The target is a TetR family transcriptional regulator from Streptomyces.

Target sequence: MTTNFDTALHQFLAEPSRAQQILTAVASALRSEDPFEPLTLDMVNDYLRGAALVITDGLPDIVADETIRHAARALPSIFERETADAYALRLLQIARSV

Starting minibinder: MSEREREELRERIRRRLERFLKFVMRVGKAKGINYSKEELIEFGLGFAHDQFSGEKEVNWQAIAIEIARKVFAEN

All the structures and binding effects here are predictions, not measurements, and they may be mistaken.

We begin with R26I, in the binder's first helix, and this design is superior by the score. Neither arginine nor isoleucine keeps a steady hold on the target, though binder F23 now reaches target V54, so the benefit may be indirect. We carry R26I forward.

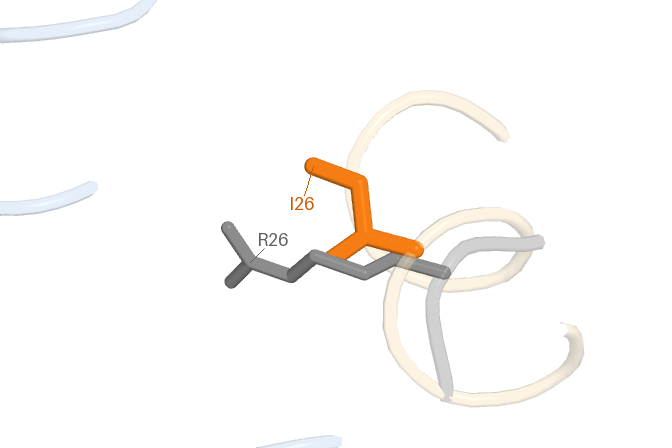
R26I, old side chain in gray and new in orange; target residues, otherwise blue, are too distant to appear. Only one of the repeated predictions is pictured each time, with dashes for its possible hydrogen bonds; a bond that most other predictions lack is treated as absent in the text.

Now we add Q61D, in the third helix, and the result is expected to be a stronger binder. Glutamine only grazes target R49, whereas aspartate forms a salt bridge with it. That pairing of opposite charges probably explains the gain, and Q61D stays too.

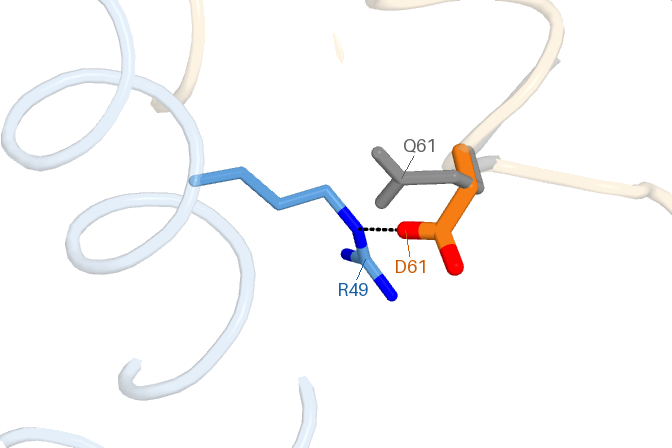
Q61D beside target R49.

What about K22R, in the first helix? By the score it is far inferior to the best design so far. The binder's lysine lies against target A29 and Y47; with arginine, the binder can't be placed reliably. The charge is unchanged, so perhaps the broader tip fits poorly.

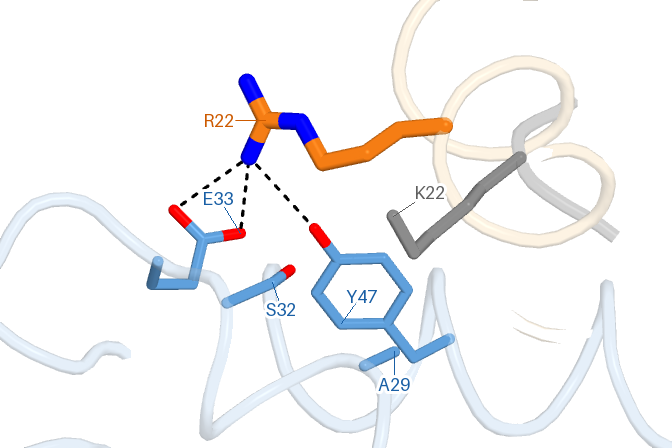
K22R with target A29, S32, E33 and Y47.

Further along that helix, V27I is expected to give a much weaker binder. Both side chains touch target V54, but binder F23 loses its own contact there. The extra methyl group may crowd a snug patch.

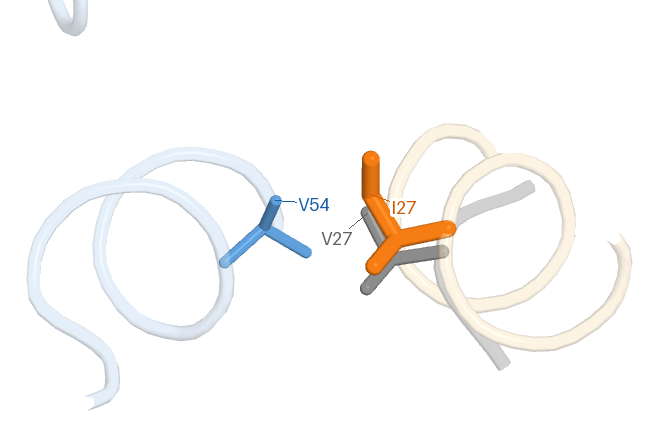
V27I next to target V54.

Put K22R and V27I together, and the design is far inferior by the score. No dependable binding arrangement emerges, so neither mutation rescues the other, and we keep neither.

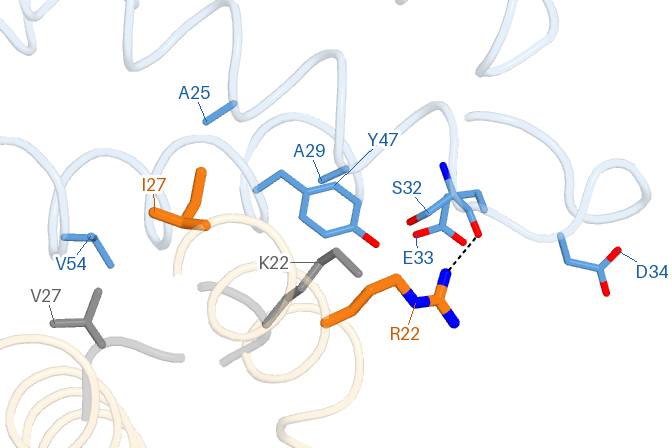
K22R and V27I with target residues including A29, Y47 and V54.

K31R, also in the first helix, comes out about level by the score. Lysine and arginine each form a salt bridge with target D57, so either seems to serve. We stay with lysine.

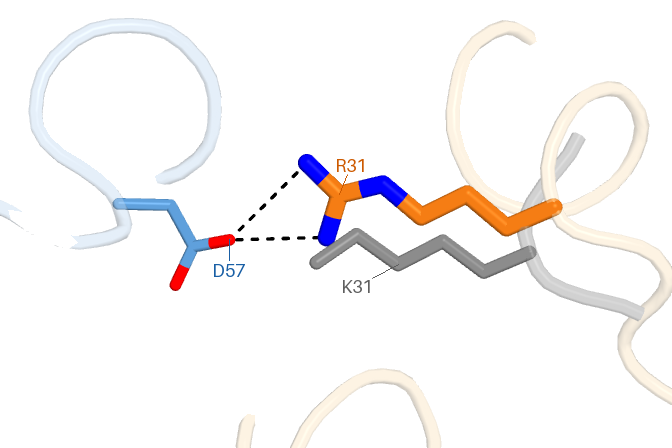
K31R beside target D57.

Next is F23S, which is expected to make a weaker binder. This first-helix phenylalanine covers target A25, A29, G50, A51 and V54. Serine hydrogen-bonds to the backbone of target Y47 and A51 but covers less, and binder R16 loses its salt bridge to target D42. Even with new hydrogen bonds from binder K22, polar contacts apparently can't replace a ring spread over small, nonpolar residues.

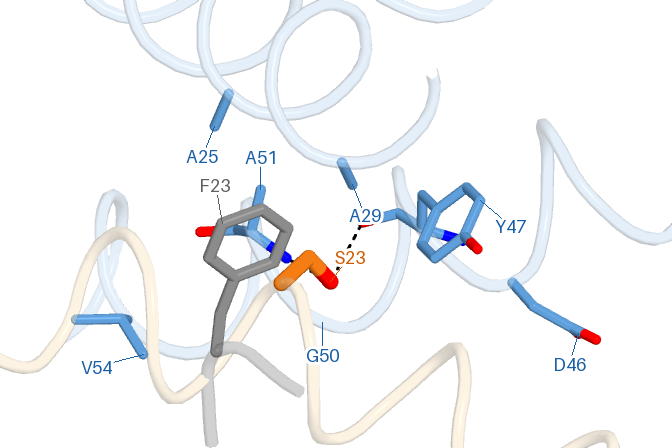
F23S among target residues including A25, A29, Y47, G50, A51 and V54.

Over in the third helix, F72M is inferior by the score. Methionine keeps phenylalanine's contact with target L53 and also reaches D57, while binder W60 comes away from target R49. The rigid ring may support this helix better than a flexible chain does.

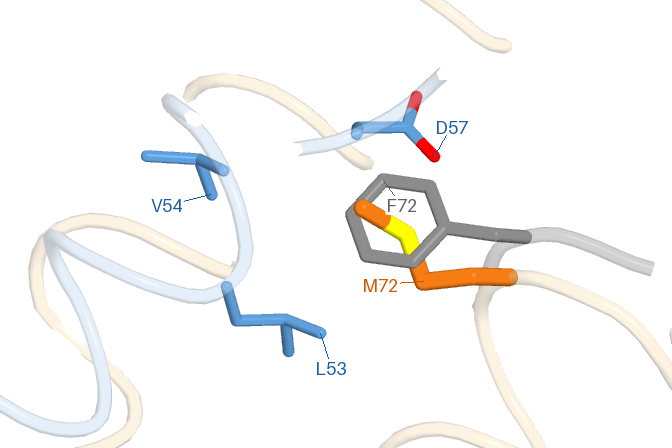
F72M with target L53, V54 and D57.

Back in the first helix, we try F20R, and a weaker binder is expected. Phenylalanine rests against target R49, G50 and L53. Arginine gives up G50 and L53 and brings its positive charge close to R49. It does pair with target D46, but binder R19 loses that same salt bridge, so we seem to sacrifice nonpolar contact for little return.

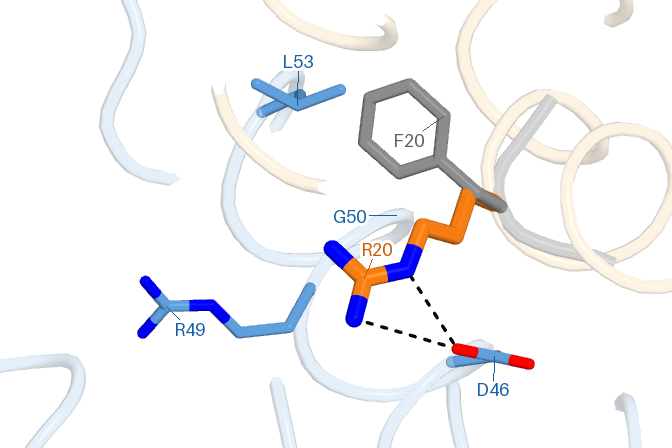
F20R with target D46, R49, G50 and L53.

R15W, earlier in that helix, is far inferior by the score. In the best design so far, this arginine pairs with target E37; with tryptophan, the binder's placement becomes uncertain. Lost charge, added bulk or both could be responsible.

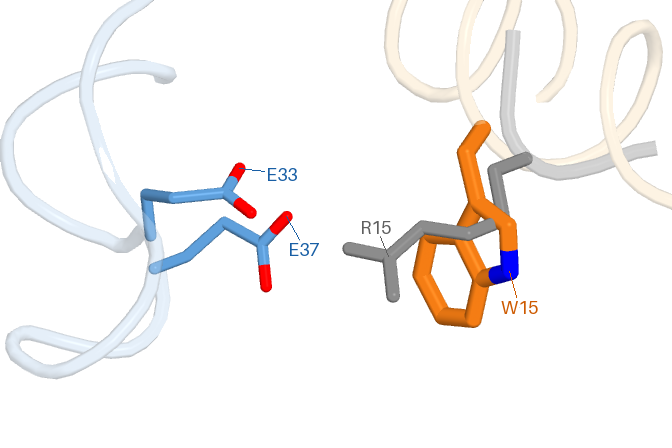
R15W, overlaid on the earlier design's pose, near target E33 and E37.

The next design combines F20K with the third-helix mutation I65L, and it is expected to be a much weaker binder. No trustworthy complex is predicted. Binder I65 has no lasting target contact, so I suspect the loss of the ring against target R49, G50 and L53, but we can't separate the two mutations.

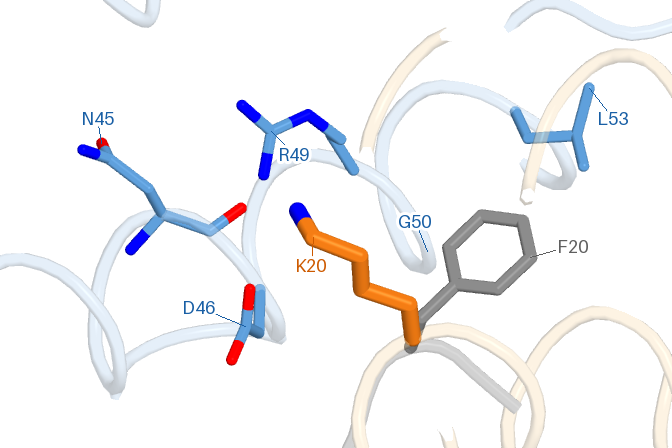
F20K, overlaid on the earlier design's pose, with target N45, D46, R49, G50 and L53.

Now take R19W, in the first helix: by the score, it is far inferior. The binder's arginine forms salt bridges with target E37 and D46 while lying along M43, D46 and Y47. Tryptophan offers surface but no charge, and the binder finds no convincing position.

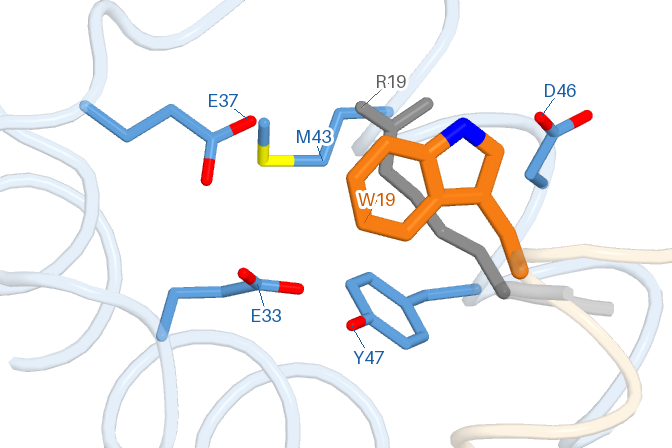
R19W with target E33, E37, M43, D46 and Y47.

With R19V at the same spot, we expect a much weaker binder. Again the complex can't be modelled with confidence. Large and small nonpolar replacements both fare badly, which suggests this acidic patch favors arginine's combination of reach and charge.

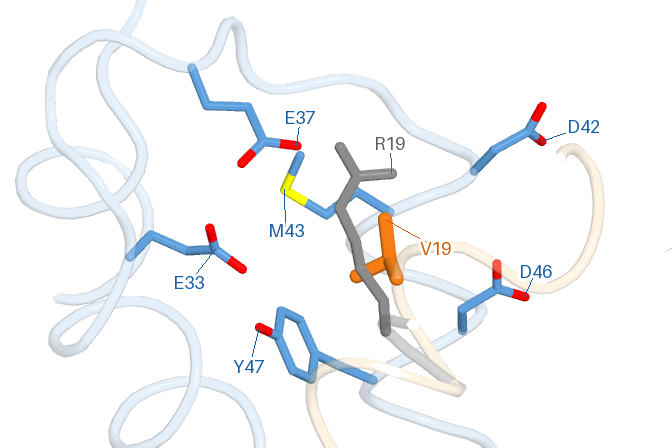
R19V with target residues including E37, M43, D46 and Y47.

W60E, in the third helix, is inferior by the score. Tryptophan leans on target R49. You might imagine glutamate pairing with that arginine, but it makes no stable contact with the target. An opposite charge presumably helps only when well positioned.

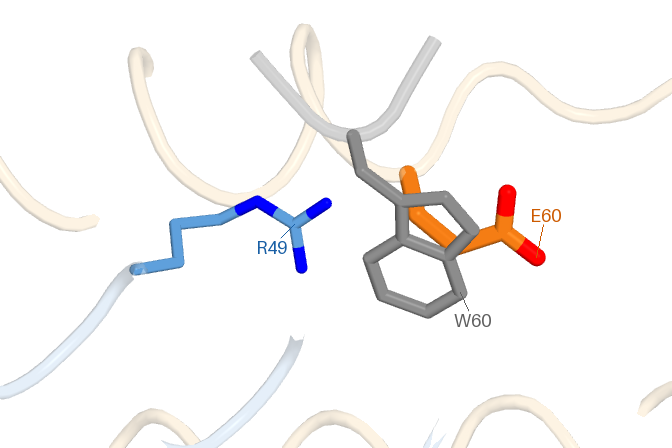
W60E near target R49.

And W60D? That design is expected to be a much weaker binder. Aspartate likewise loses the contact with target R49, and binder F23 also slips off target V54, which may account for the larger drop. The best design so far still carries just R26I and Q61D.

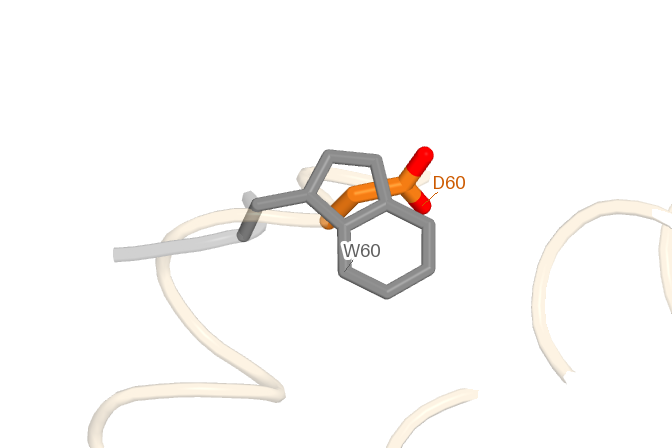
W60D, with the old binder overlaid on the new pose and no target residue near enough to draw.

We now pair Q51E, in the second helix, with W60V, and the design is far superior by the score. Where glutamine has no regular partner, glutamate hydrogen-bonds to target N45 and forms a salt bridge with R49. Valine gives up tryptophan's contact with that arginine.

The binder also shifts: its V24 meets target G50, its V27 reaches target I55, and its loop residue Y35 settles against target V54. Binder R16 escapes the like charge of target R49, although binder R19 lets go of target E37, and binder K22 of target A29. The new polar contacts and the repositioning plausibly both help, but the credit belongs to the pair, and we keep both mutations.

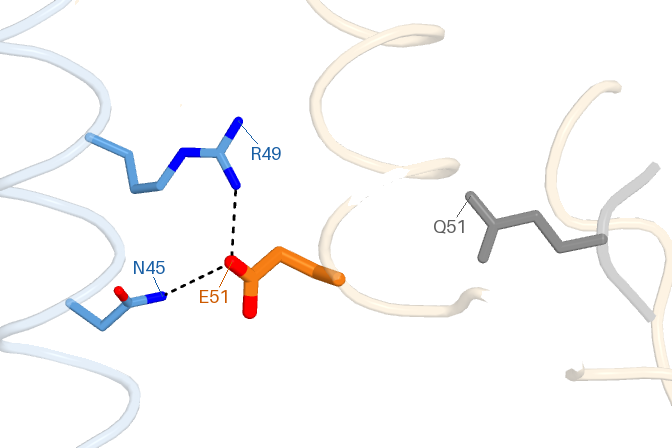
Q51E with target N45 and R49, the old binder overlaid on the new pose.

From there, R19M with V27G is expected to give a much weaker binder. Its position on the target is no longer clear. Methionine can't reproduce arginine's salt bridge to target D46, and glycine has no side chain to lay against target V54 and I55. Either loss could matter.

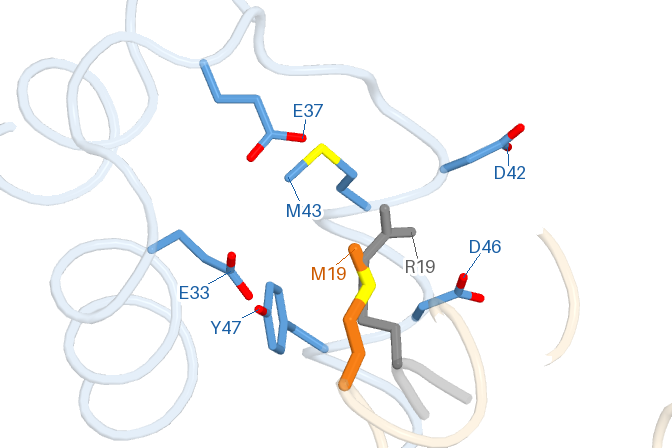
R19M with target residues including D42, M43, D46 and Y47.

Then we have K31R with E51Q, which is far inferior by the score to the best design so far. Lysine only brushes the target here, while arginine pairs with target D57; glutamine loses the bonds to target N45 and R49. The binder shifts, regaining older contacts such as its D61 bridge to target R49, but shedding the newer ones made by its V24, V27 and Y35. Since K31R alone makes little difference in the earlier background, losing E51 is the likelier cause.

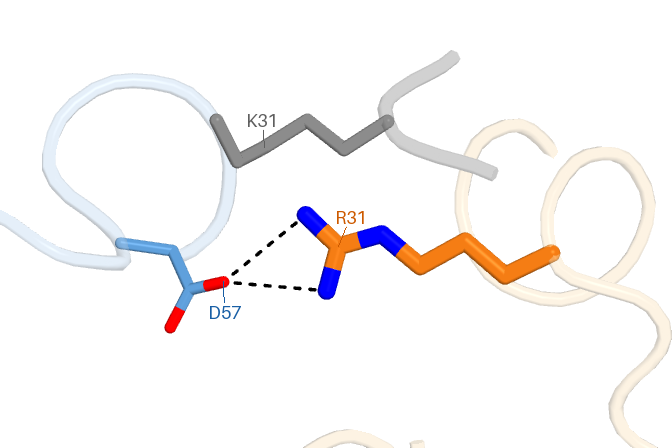
K31R with target D57, the old binder overlaid on the new pose.

So the best design overall carries R26I, Q51E, W60V and Q61D. Its interface is confidently predicted, and it is expected to be a much stronger binder than the starting design.

Its sequence: MSEREREELRERIRRRLERFLKFVMIVGKAKGINYSKEELIEFGLGFAHDEFSGEKEVNVDAIAIEIARKVFAEN

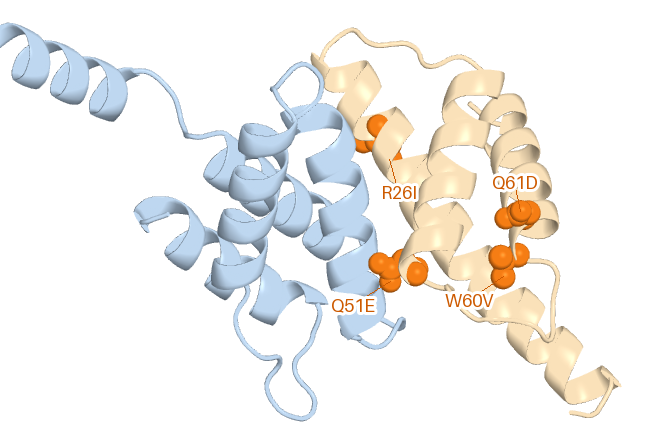
The final complex, with the target in pale blue, the binder in pale orange and the mutated side chains as orange spheres.

What does this target want? The predictions favor a first helix with a charged stretch followed by a nonpolar one. Binder R16 pairs with target D42 and D46, and binder R19 with D46; R15 also seems worth keeping. The binder's aromatic F20 and F23 cover the surface around target G50, while its compact V24 and V27, together with Y35, meet the patch around target V54.

On the binder's second helix, they favor acidic D50 and E51 facing target R49, with E51 also reaching target N45. Alongside these, binder F43 rests against target L53, and binder F47 against target D46 and R49. Elsewhere on the binder, they favor isoleucine at 26, aspartate at 61 and phenylalanine at 72; valine at 60 has support only in company with E51.

And they advise against nonpolar replacements for binder R19, tryptophan at 15, polar or positive side chains in place of the first-helix rings, acids at 60, and even the modest extra bulk of K22R or V27I.